# An antibody Fv against a viral helix-turn-helix domain

The surface covered by this antibody consisted of one face of a helix and, beside it, the end of another helix, a short loop and the start of the next. It belonged to a TFIIEalpha/SarR/Rpc3 HTH domain-containing protein from a viral metagenome, and the sequence may represent just one domain. All structures and binding effects described here were computed, and none was measured in a laboratory.

Target sequence: MPILAKHFFGINIADNHTIEQIVLDTLINNSCFNKNELAEQFNIKHPKLEQTLTHLASFGLIKCSKERCCIDENYLSSLSEKLKKMAG

Starting Fv: VH: EVQLVESGGGLVQPGGSLRLSCAASGFTSRNYFIHWVRQAPGKGLEWVGWIYPGYGATDYADSVKGRFTISADTSKNTAYLQMNSLRAEDTAVYYCARDTPSGLYWGQGTLVTVSS VL: DIQMTQSPSSLSASVGDRVTITCRASQDIDDYLAWYQQKPGKAPKLLIYSASSLQSGVPSRFSGSGSGTDFTLTISSLQPEDFATYYCQQDVSQILTFGQGTKVEIK

Co-folded model of the target and the binder:
């Protein structure tokens, strides 16, 4: 799903953005996810996870509370509409 | 029991190629950063690169970019380091390491010697 | 990249001595620092993680301290099996950065 973020928002998906890909895939598929569970399930270092979550939130792709993050509903709707148009 | 076992080391001439394997057991490598780290004789530890096998994502140290490729076969729970255009300065013991929030867990290493 | 600088590069000590090794990071890494021990011909072994947390099975004579940029590994009473090379490593990012190592030798 990082390819979709790159295509829609111009976010560079380089090797150092693997954690962004993990987070977005998880939240697109689950709507919300606990921060500690993201770190534990995917073996992500906590400081890098927080940096990634802050970065994604600054682009409006996710919203985070203290304990969990959720995919932004407007982003999900926009992504769903673009996928429908590409299929055709 | 969690283990990483490197293999494939040996003697190779400058300009040659060699493929190393890192076989994991006791855990599923799919959701871990798996690193390659090398140590030249009598020298310190030098990071070579990593793979996150579940996504196939990789990154490399500048000293090996364009010459080395890291890959994984998740069905075999194994990562690989393909080394091309080898140079004398690539002579080292090559370790793979599992990255966890509490630090690195290392294999025993495999020796690569690049010599005419 | 975060640079890690160890001091000293080598030291000589006797069994029973208190040994102190320092590590400095080029930027604030909070407490995300690990220490490894490496004996000749062997792979590095994790001693300390999160600056001060002792890995399971590591003798209590090993301790770590520090946060931010300055870190210390202490061996309270050096034993014969502790003659080795010690490395610090920042544990913040996916690009690994090690100190250059500190060799602890028999005096």

Antibody residues carry the label HC (heavy chain) or LC (light chain) and are numbered sequentially along each chain; unlabelled residues belong to the target. Each trial mutated the incumbent, the best design up to that point, and was compared with it.

## The heavy chain around Phe42 and Asn43

Trial 1 made HC Asn31→Val in CDR-H1, where the asparagine lay against Phe42 and formed a backbone hydrogen bond with Asn43. With this mutation, predicted binding got worse. No reliable pose emerged, but a branched, nonpolar side chain may have suited this partly polar rim poorly.

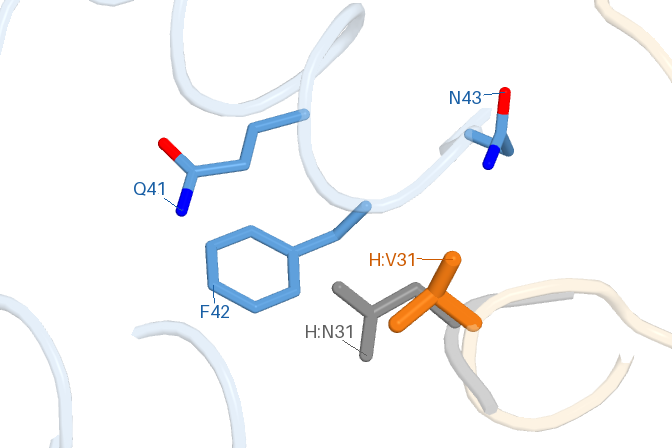
HC Asn31→Val beside Gln41, Phe42 and Asn43, with the old side chain gray, the new one orange and target residues blue. Only one of the repeated predictions is pictured each time, with dashes for its possible hydrogen bonds; the text follows the consensus of the predictions, so the two can differ.

Trial 2 combined HC Tyr55→Phe with HC Pro101→Tyr. The CDR-H2 tyrosine rested on Gln21 and Ile22 and hydrogen-bonded to Asp25, while the CDR-H3 proline grazed Asn43 and Ile44. The pair seemed to diminish predicted affinity greatly. The complex was uncertain, and either the missing hydroxyl or the bulkier loop could have been responsible.

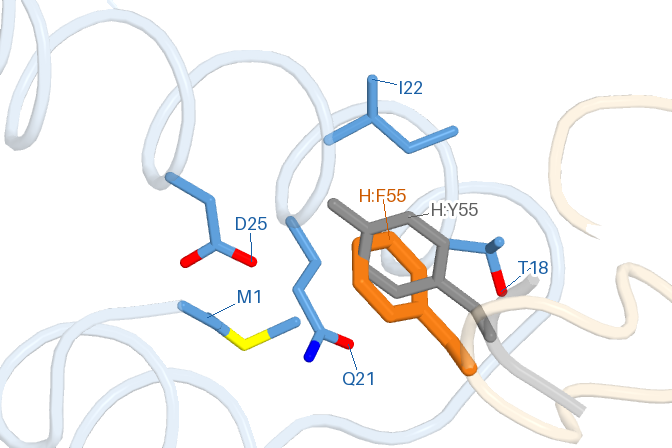
HC Tyr55→Phe near Gln21, Ile22 and Asp25.

Trial 3 paired HC Asn31→His, again at Phe42 and Asn43, with LC Tyr32→Phe, whose original ring covered Pro47. The incumbent was predicted to remain by far the better binder. Without a dependable structure, the two effects could not be separated.

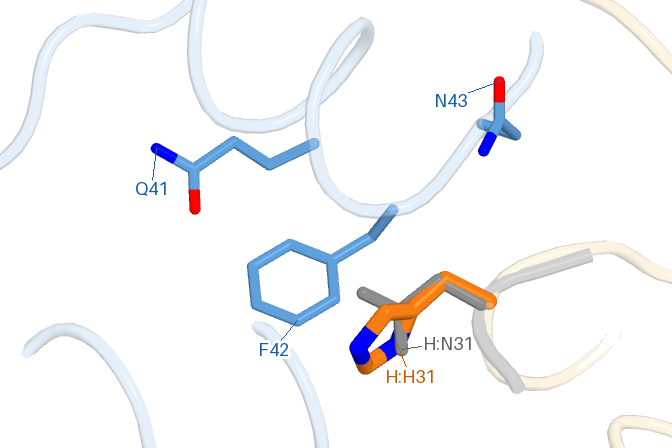
HC Asn31→His beside Gln41, Phe42 and Asn43.

Trial 4 made HC Tyr52→Ile. This CDR-H2 tyrosine packed against Thr18 and Ile22 and hydrogen-bonded to the Phe42 backbone. Computed binding moved sharply downward, and the variant could not be placed confidently. Isoleucine lacks both ring and hydroxyl, so it probably could not bridge the two helices.

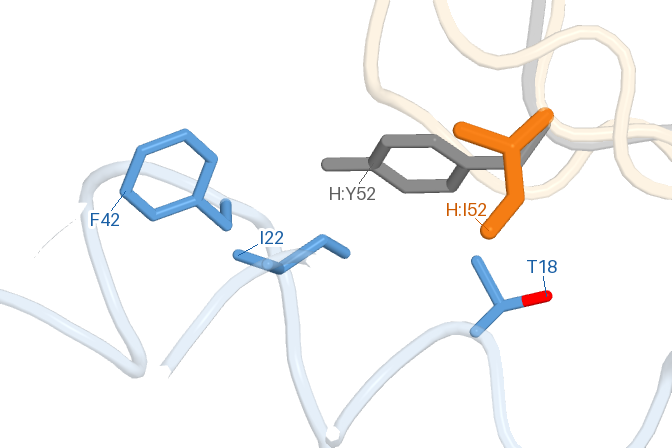
HC Tyr52→Ile laid onto the earlier pose, with Thr18, Ile22 and Phe42.

Trial 5 tested HC Pro101→Phe alone, where proline had brushed Asn43 and Ile44. In this variant, predicted recognition of the target was poorer, and the pose was unresolved. Proline restricts the backbone, and its value may have lain in shaping CDR-H3.

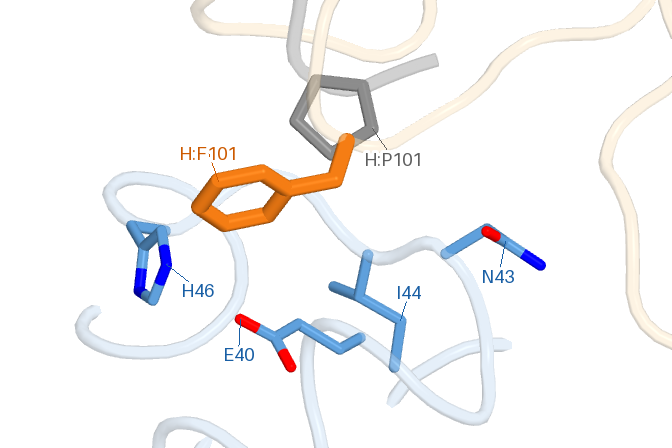
HC Pro101→Phe near Glu40, Asn43, Ile44 and His46.

## The Lys45 loop and the Thr18 helix

Trial 6 joined HC Asp99→Thr to LC Gln94→Trp. The aspartate formed a salt bridge with Lys45, and the glutamine lightly touched Ile19, Lys45 and Lys48. Modelled binding under these mutations was severely impaired, with no trustworthy pose. Threonine may have reached too little of the target, or tryptophan may have crowded it.

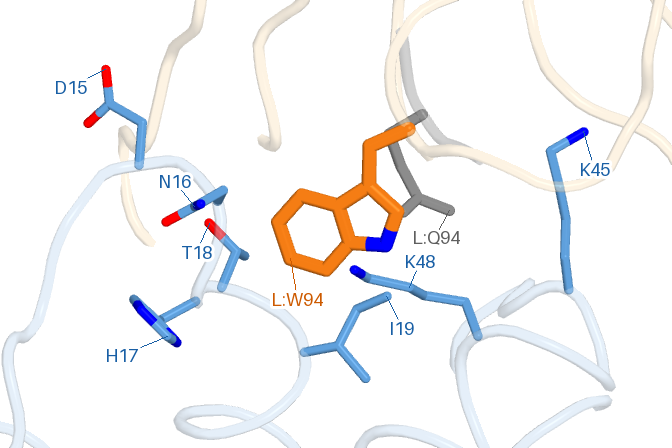
LC Gln94→Trp laid onto the earlier pose, near Asp15, Ile19, Lys45 and Lys48.

Trial 7 combined HC Ala57→Asn, where alanine sat against Thr18, with LC Asp91→Glu, where aspartate made another salt bridge to Lys45. Here predicted binding got better, and both mutations were carried forward. HC Asn57 kept the packing and added hydrogen bonds to Thr18 and Gln21, while HC Phe33 also settled against Thr18. LC Glu91 only skimmed Lys45 and Pro47. The new hydrogen bonds were a plausible source of the gain, although neither mutation was tested alone.

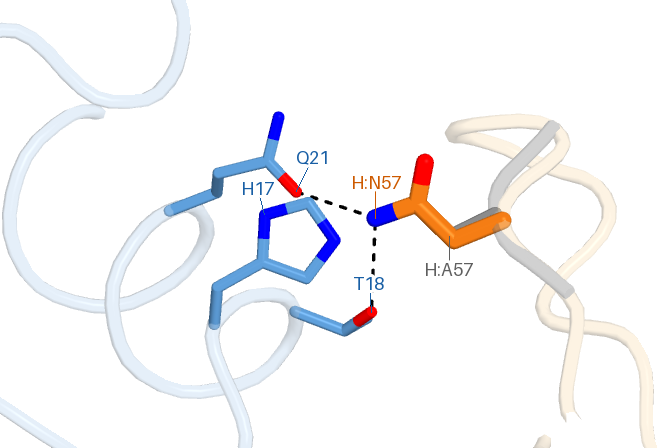
HC Ala57→Asn beside His17, Thr18 and Gln21.

Trial 8 made HC Tyr32→Trp and HC Tyr52→Arg. The first tyrosine leaned on Asn43, and the second linked Thr18 and Ile22 to the Phe42 backbone. These mutations appeared to weaken computed affinity drastically. No firm pose resulted, but a flexible cation was probably a poor substitute for a ring on Ile22, and the larger tryptophan may have contributed.

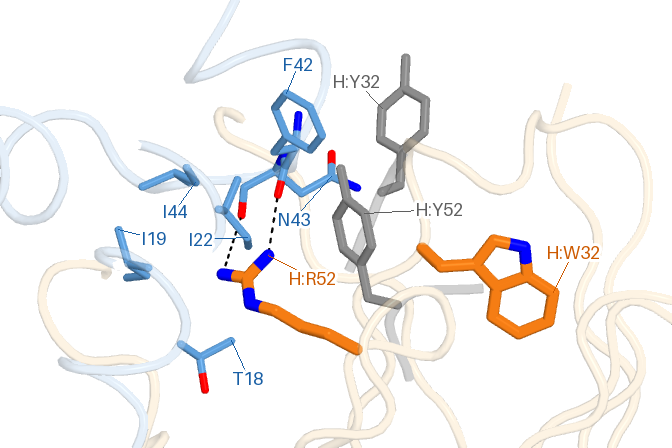
HC Tyr52→Arg and HC Tyr32→Trp near Thr18, Ile22, Phe42 and Asn43.

## CDR-H1 and its surroundings

Trial 9 made HC Thr28→Asp, at a position with no persistent target contact. The variant was predicted to outperform the incumbent and replaced it. The aspartate made no lasting contact either, so the contacts did not explain the gain.

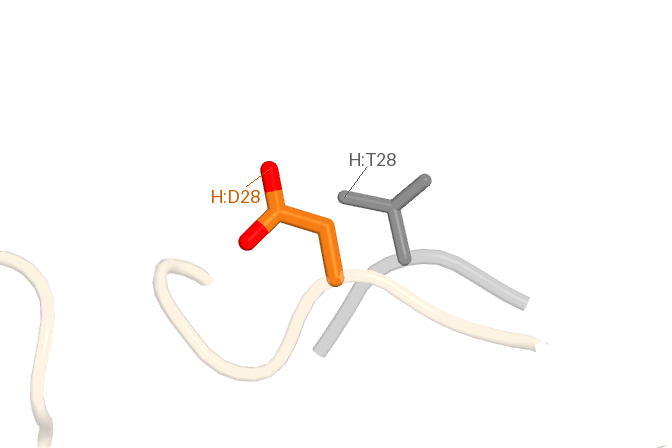
HC Thr28→Asp, with no target residue close enough to be drawn.

Trial 10 tried HC Asn31→Leu, where the incumbent's asparagine now made only its backbone hydrogen bond to Asn43. The direction of predicted binding was downward. Leucine kept that bond and packed against Phe42, so added contact did not ensure a better design. As with valine, the loss may have reflected a preference for the small polar amide.

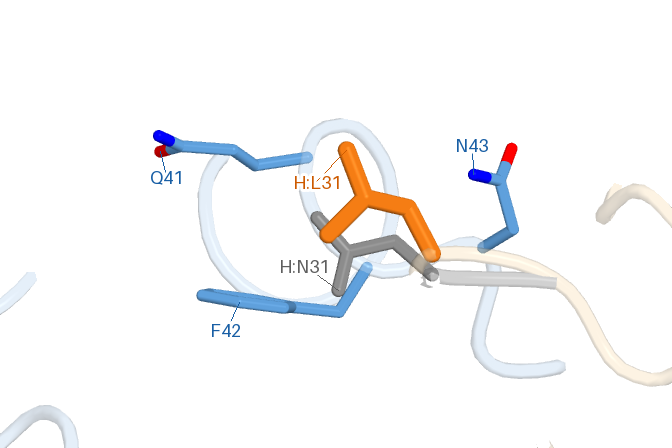
HC Asn31→Leu beside Gln41, Phe42 and Asn43.

Trial 11 paired HC Phe33→Ile with HC Tyr52→Phe. The original phenylalanine covered Thr18 and Ile19, and the tyrosine still touched Thr18, Ile22 and the Phe42 backbone. Modelled recognition was much poorer in this variant, and its placement was doubtful. Losing a ring at one position, a hydrogen-bonding hydroxyl at the other, or both could have accounted for it.

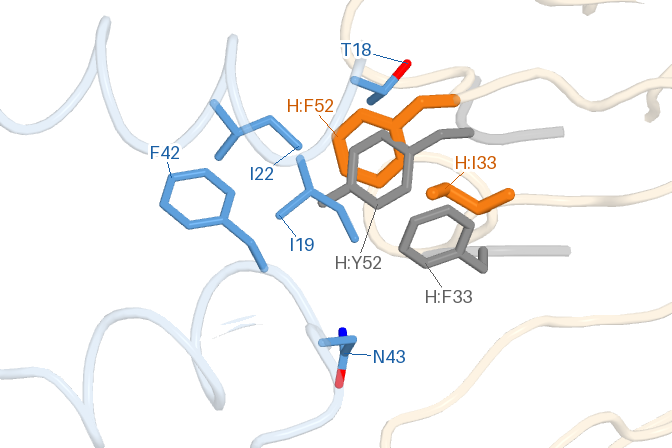
HC Tyr52→Phe and HC Phe33→Ile near Thr18, Ile19, Ile22 and Phe42.

## The CDR3 loops and neighbouring CDR-H2

Trial 12 made HC Asp99→Gln and HC Gly103→Ser. The aspartate held its salt bridge to Lys45, whereas the glycine had no stable contact. Predicted binding under this pair was improved, and both were retained. HC Gln99 hydrogen-bonded to the Asn43 backbone and lay along Lys45, while HC Ser103 made no regular contact. HC Pro101 gained packing on Ala39 and His46, and LC Ser93 gained a backbone hydrogen bond to Lys45. A closer fit around the loop apparently outweighed the lost charge pair, though either mutation might have promoted it.

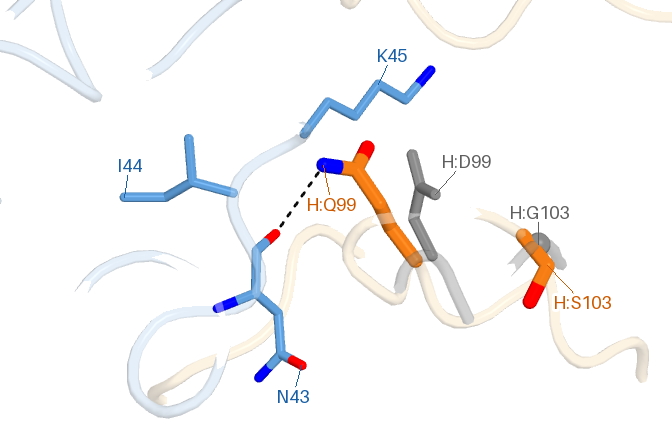
HC Asp99→Gln and HC Gly103→Ser, with Asn43, Ile44 and Lys45.

Trial 13 made HC Pro101→Thr, with the proline now nestled against Ala39, Glu40, Asn43 and His46. Expected binding got much worse, and no convincing pose was found. Since a small replacement had fared poorly as well as large ones, proline's rigid ring probably mattered more than size alone.

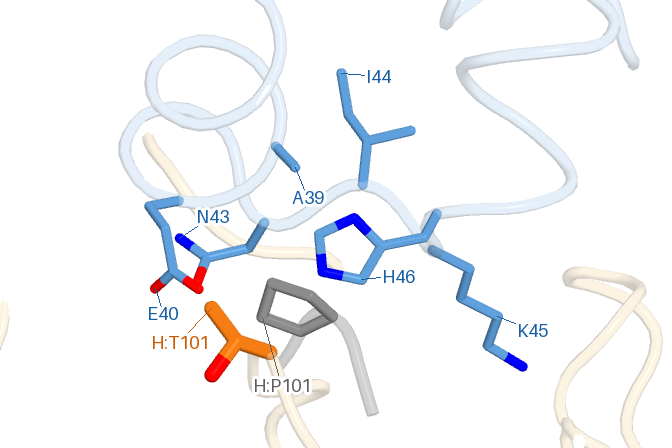
HC Pro101→Thr laid onto the earlier pose, near Ala39, Glu40, Asn43 and His46.

Trial 14 combined HC Asp59→Val with LC Val92→Ile. The aspartate sat near the like-charged Asp15, and the valine rested on Pro47. The pair seemed to reduce predicted affinity steeply, leaving the pose uncertain. Any relief of repulsion was perhaps outweighed by an exposed nonpolar group or by crowding at Pro47.

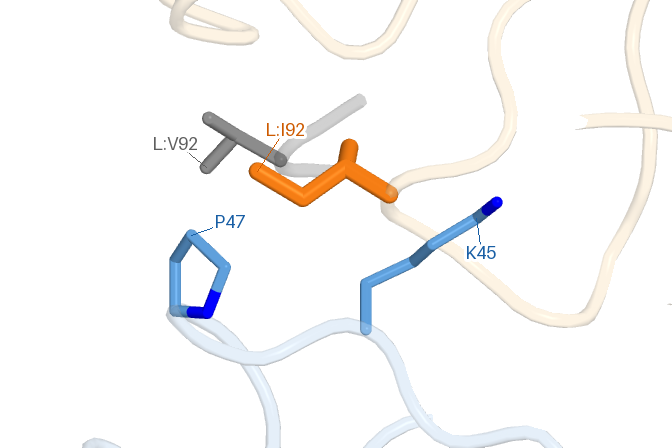
LC Val92→Ile beside Lys45 and Pro47.

Trial 15 made HC Asn57→Ala and HC Gln99→Asn. The original asparagine hydrogen-bonded to Thr18 and Gln21, and the glutamine engaged the Asn43 backbone and Lys45. The incumbent was predicted to stay well ahead. HC Ala57 still touched Thr18 but lost both hydrogen bonds. HC Asn99 bonded to the Asn43 backbone and Lys45, and HC Thr100 gained a backbone bond to Lys45. However, HC Phe33 lost its packing on Thr18, HC Tyr55 its packing on Asp25, and LC Ser93 its bond to Lys45. The new bonds apparently could not offset these losses.

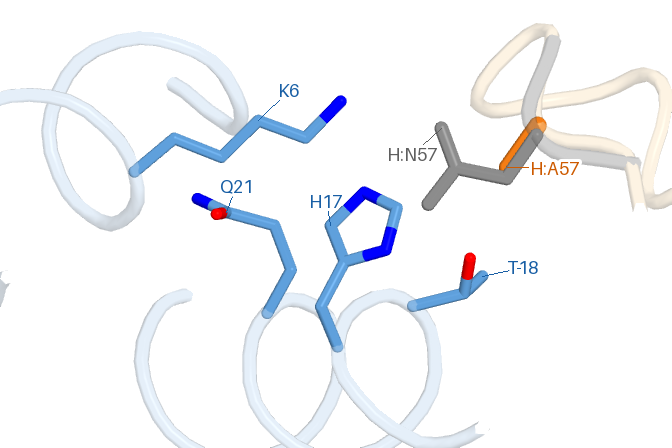
HC Asn57→Ala near His17, Thr18 and Gln21.

Trial 16 paired HC Ser102→Thr with LC Ser93→Gln. The first serine had no consistent contact, and the second made a backbone hydrogen bond to Lys45. Computed binding moved upward, and both mutations were kept. HC Thr102 just reached His46, LC Gln93 preserved the backbone bond, and LC Gln94 lost its packing on Ile19. These small shifts offered no clear explanation.

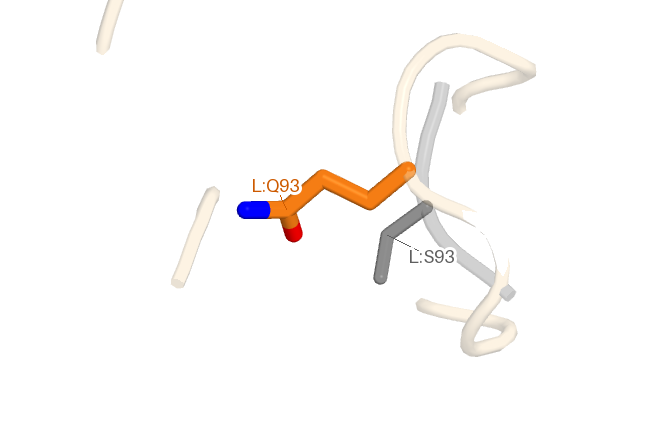
LC Ser93→Gln, with no target residue close enough to be drawn.

## The assembled interface

The best design carried HC Thr28→Asp, Ala57→Asn, Asp99→Gln, Ser102→Thr and Gly103→Ser, together with LC Asp91→Glu and Ser93→Gln. It was predicted to bind far better than the starting Fv, with a confidently modelled interface in which LC Glu91 formed a salt bridge to Lys45.

Final Fv: VH: EVQLVESGGGLVQPGGSLRLSCAASGFDSRNYFIHWVRQAPGKGLEWVGWIYPGYGNTDYADSVKGRFTISADTSKNTAYLQMNSLRAEDTAVYYCARQTPTSLYWGQGTLVTVSS VL: DIQMTQSPSSLSASVGDRVTITCRASQDIDDYLAWYQQKPGKAPKLLIYSASSLQSGVPSRFSGSGSGTDFTLTISSLQPEDFATYYCQQEVQQILTFGQGTKVEIK

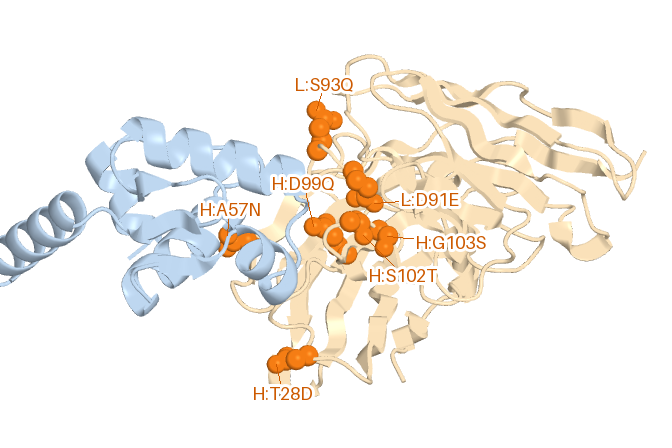
The final complex, with the target pale blue, the binder pale orange and side chains that differ from the start as orange spheres.

On the Thr18 helix, the predictions favored aromatic packing combined with hydrogen bonding. HC Phe33 covered Thr18 and Ile19, HC Tyr52 bridged to the Phe42 backbone, HC Tyr55 reached Asp25, and the amide of HC Asn57 engaged Thr18 and Gln21. Around Asn43 and Lys45, they favored asparagine at HC 31, glutamine at HC 99, rigid proline at HC 101 and an acid at LC 91. HC Tyr32 packed on Asn43, while LC Tyr32 and LC Val92 covered Pro47.

The clearest mutations to avoid, judged by single substitutions, were nonpolar residues at HC 31 and replacements of HC Tyr52 or HC Pro101. Removing tyrosine hydroxyls or enlarging side chains that already packed on the target also looked unfavorable, although that evidence came from paired mutations. Overall, the predictions favored keeping the contacting rings and placing polar groups of suitable length around them.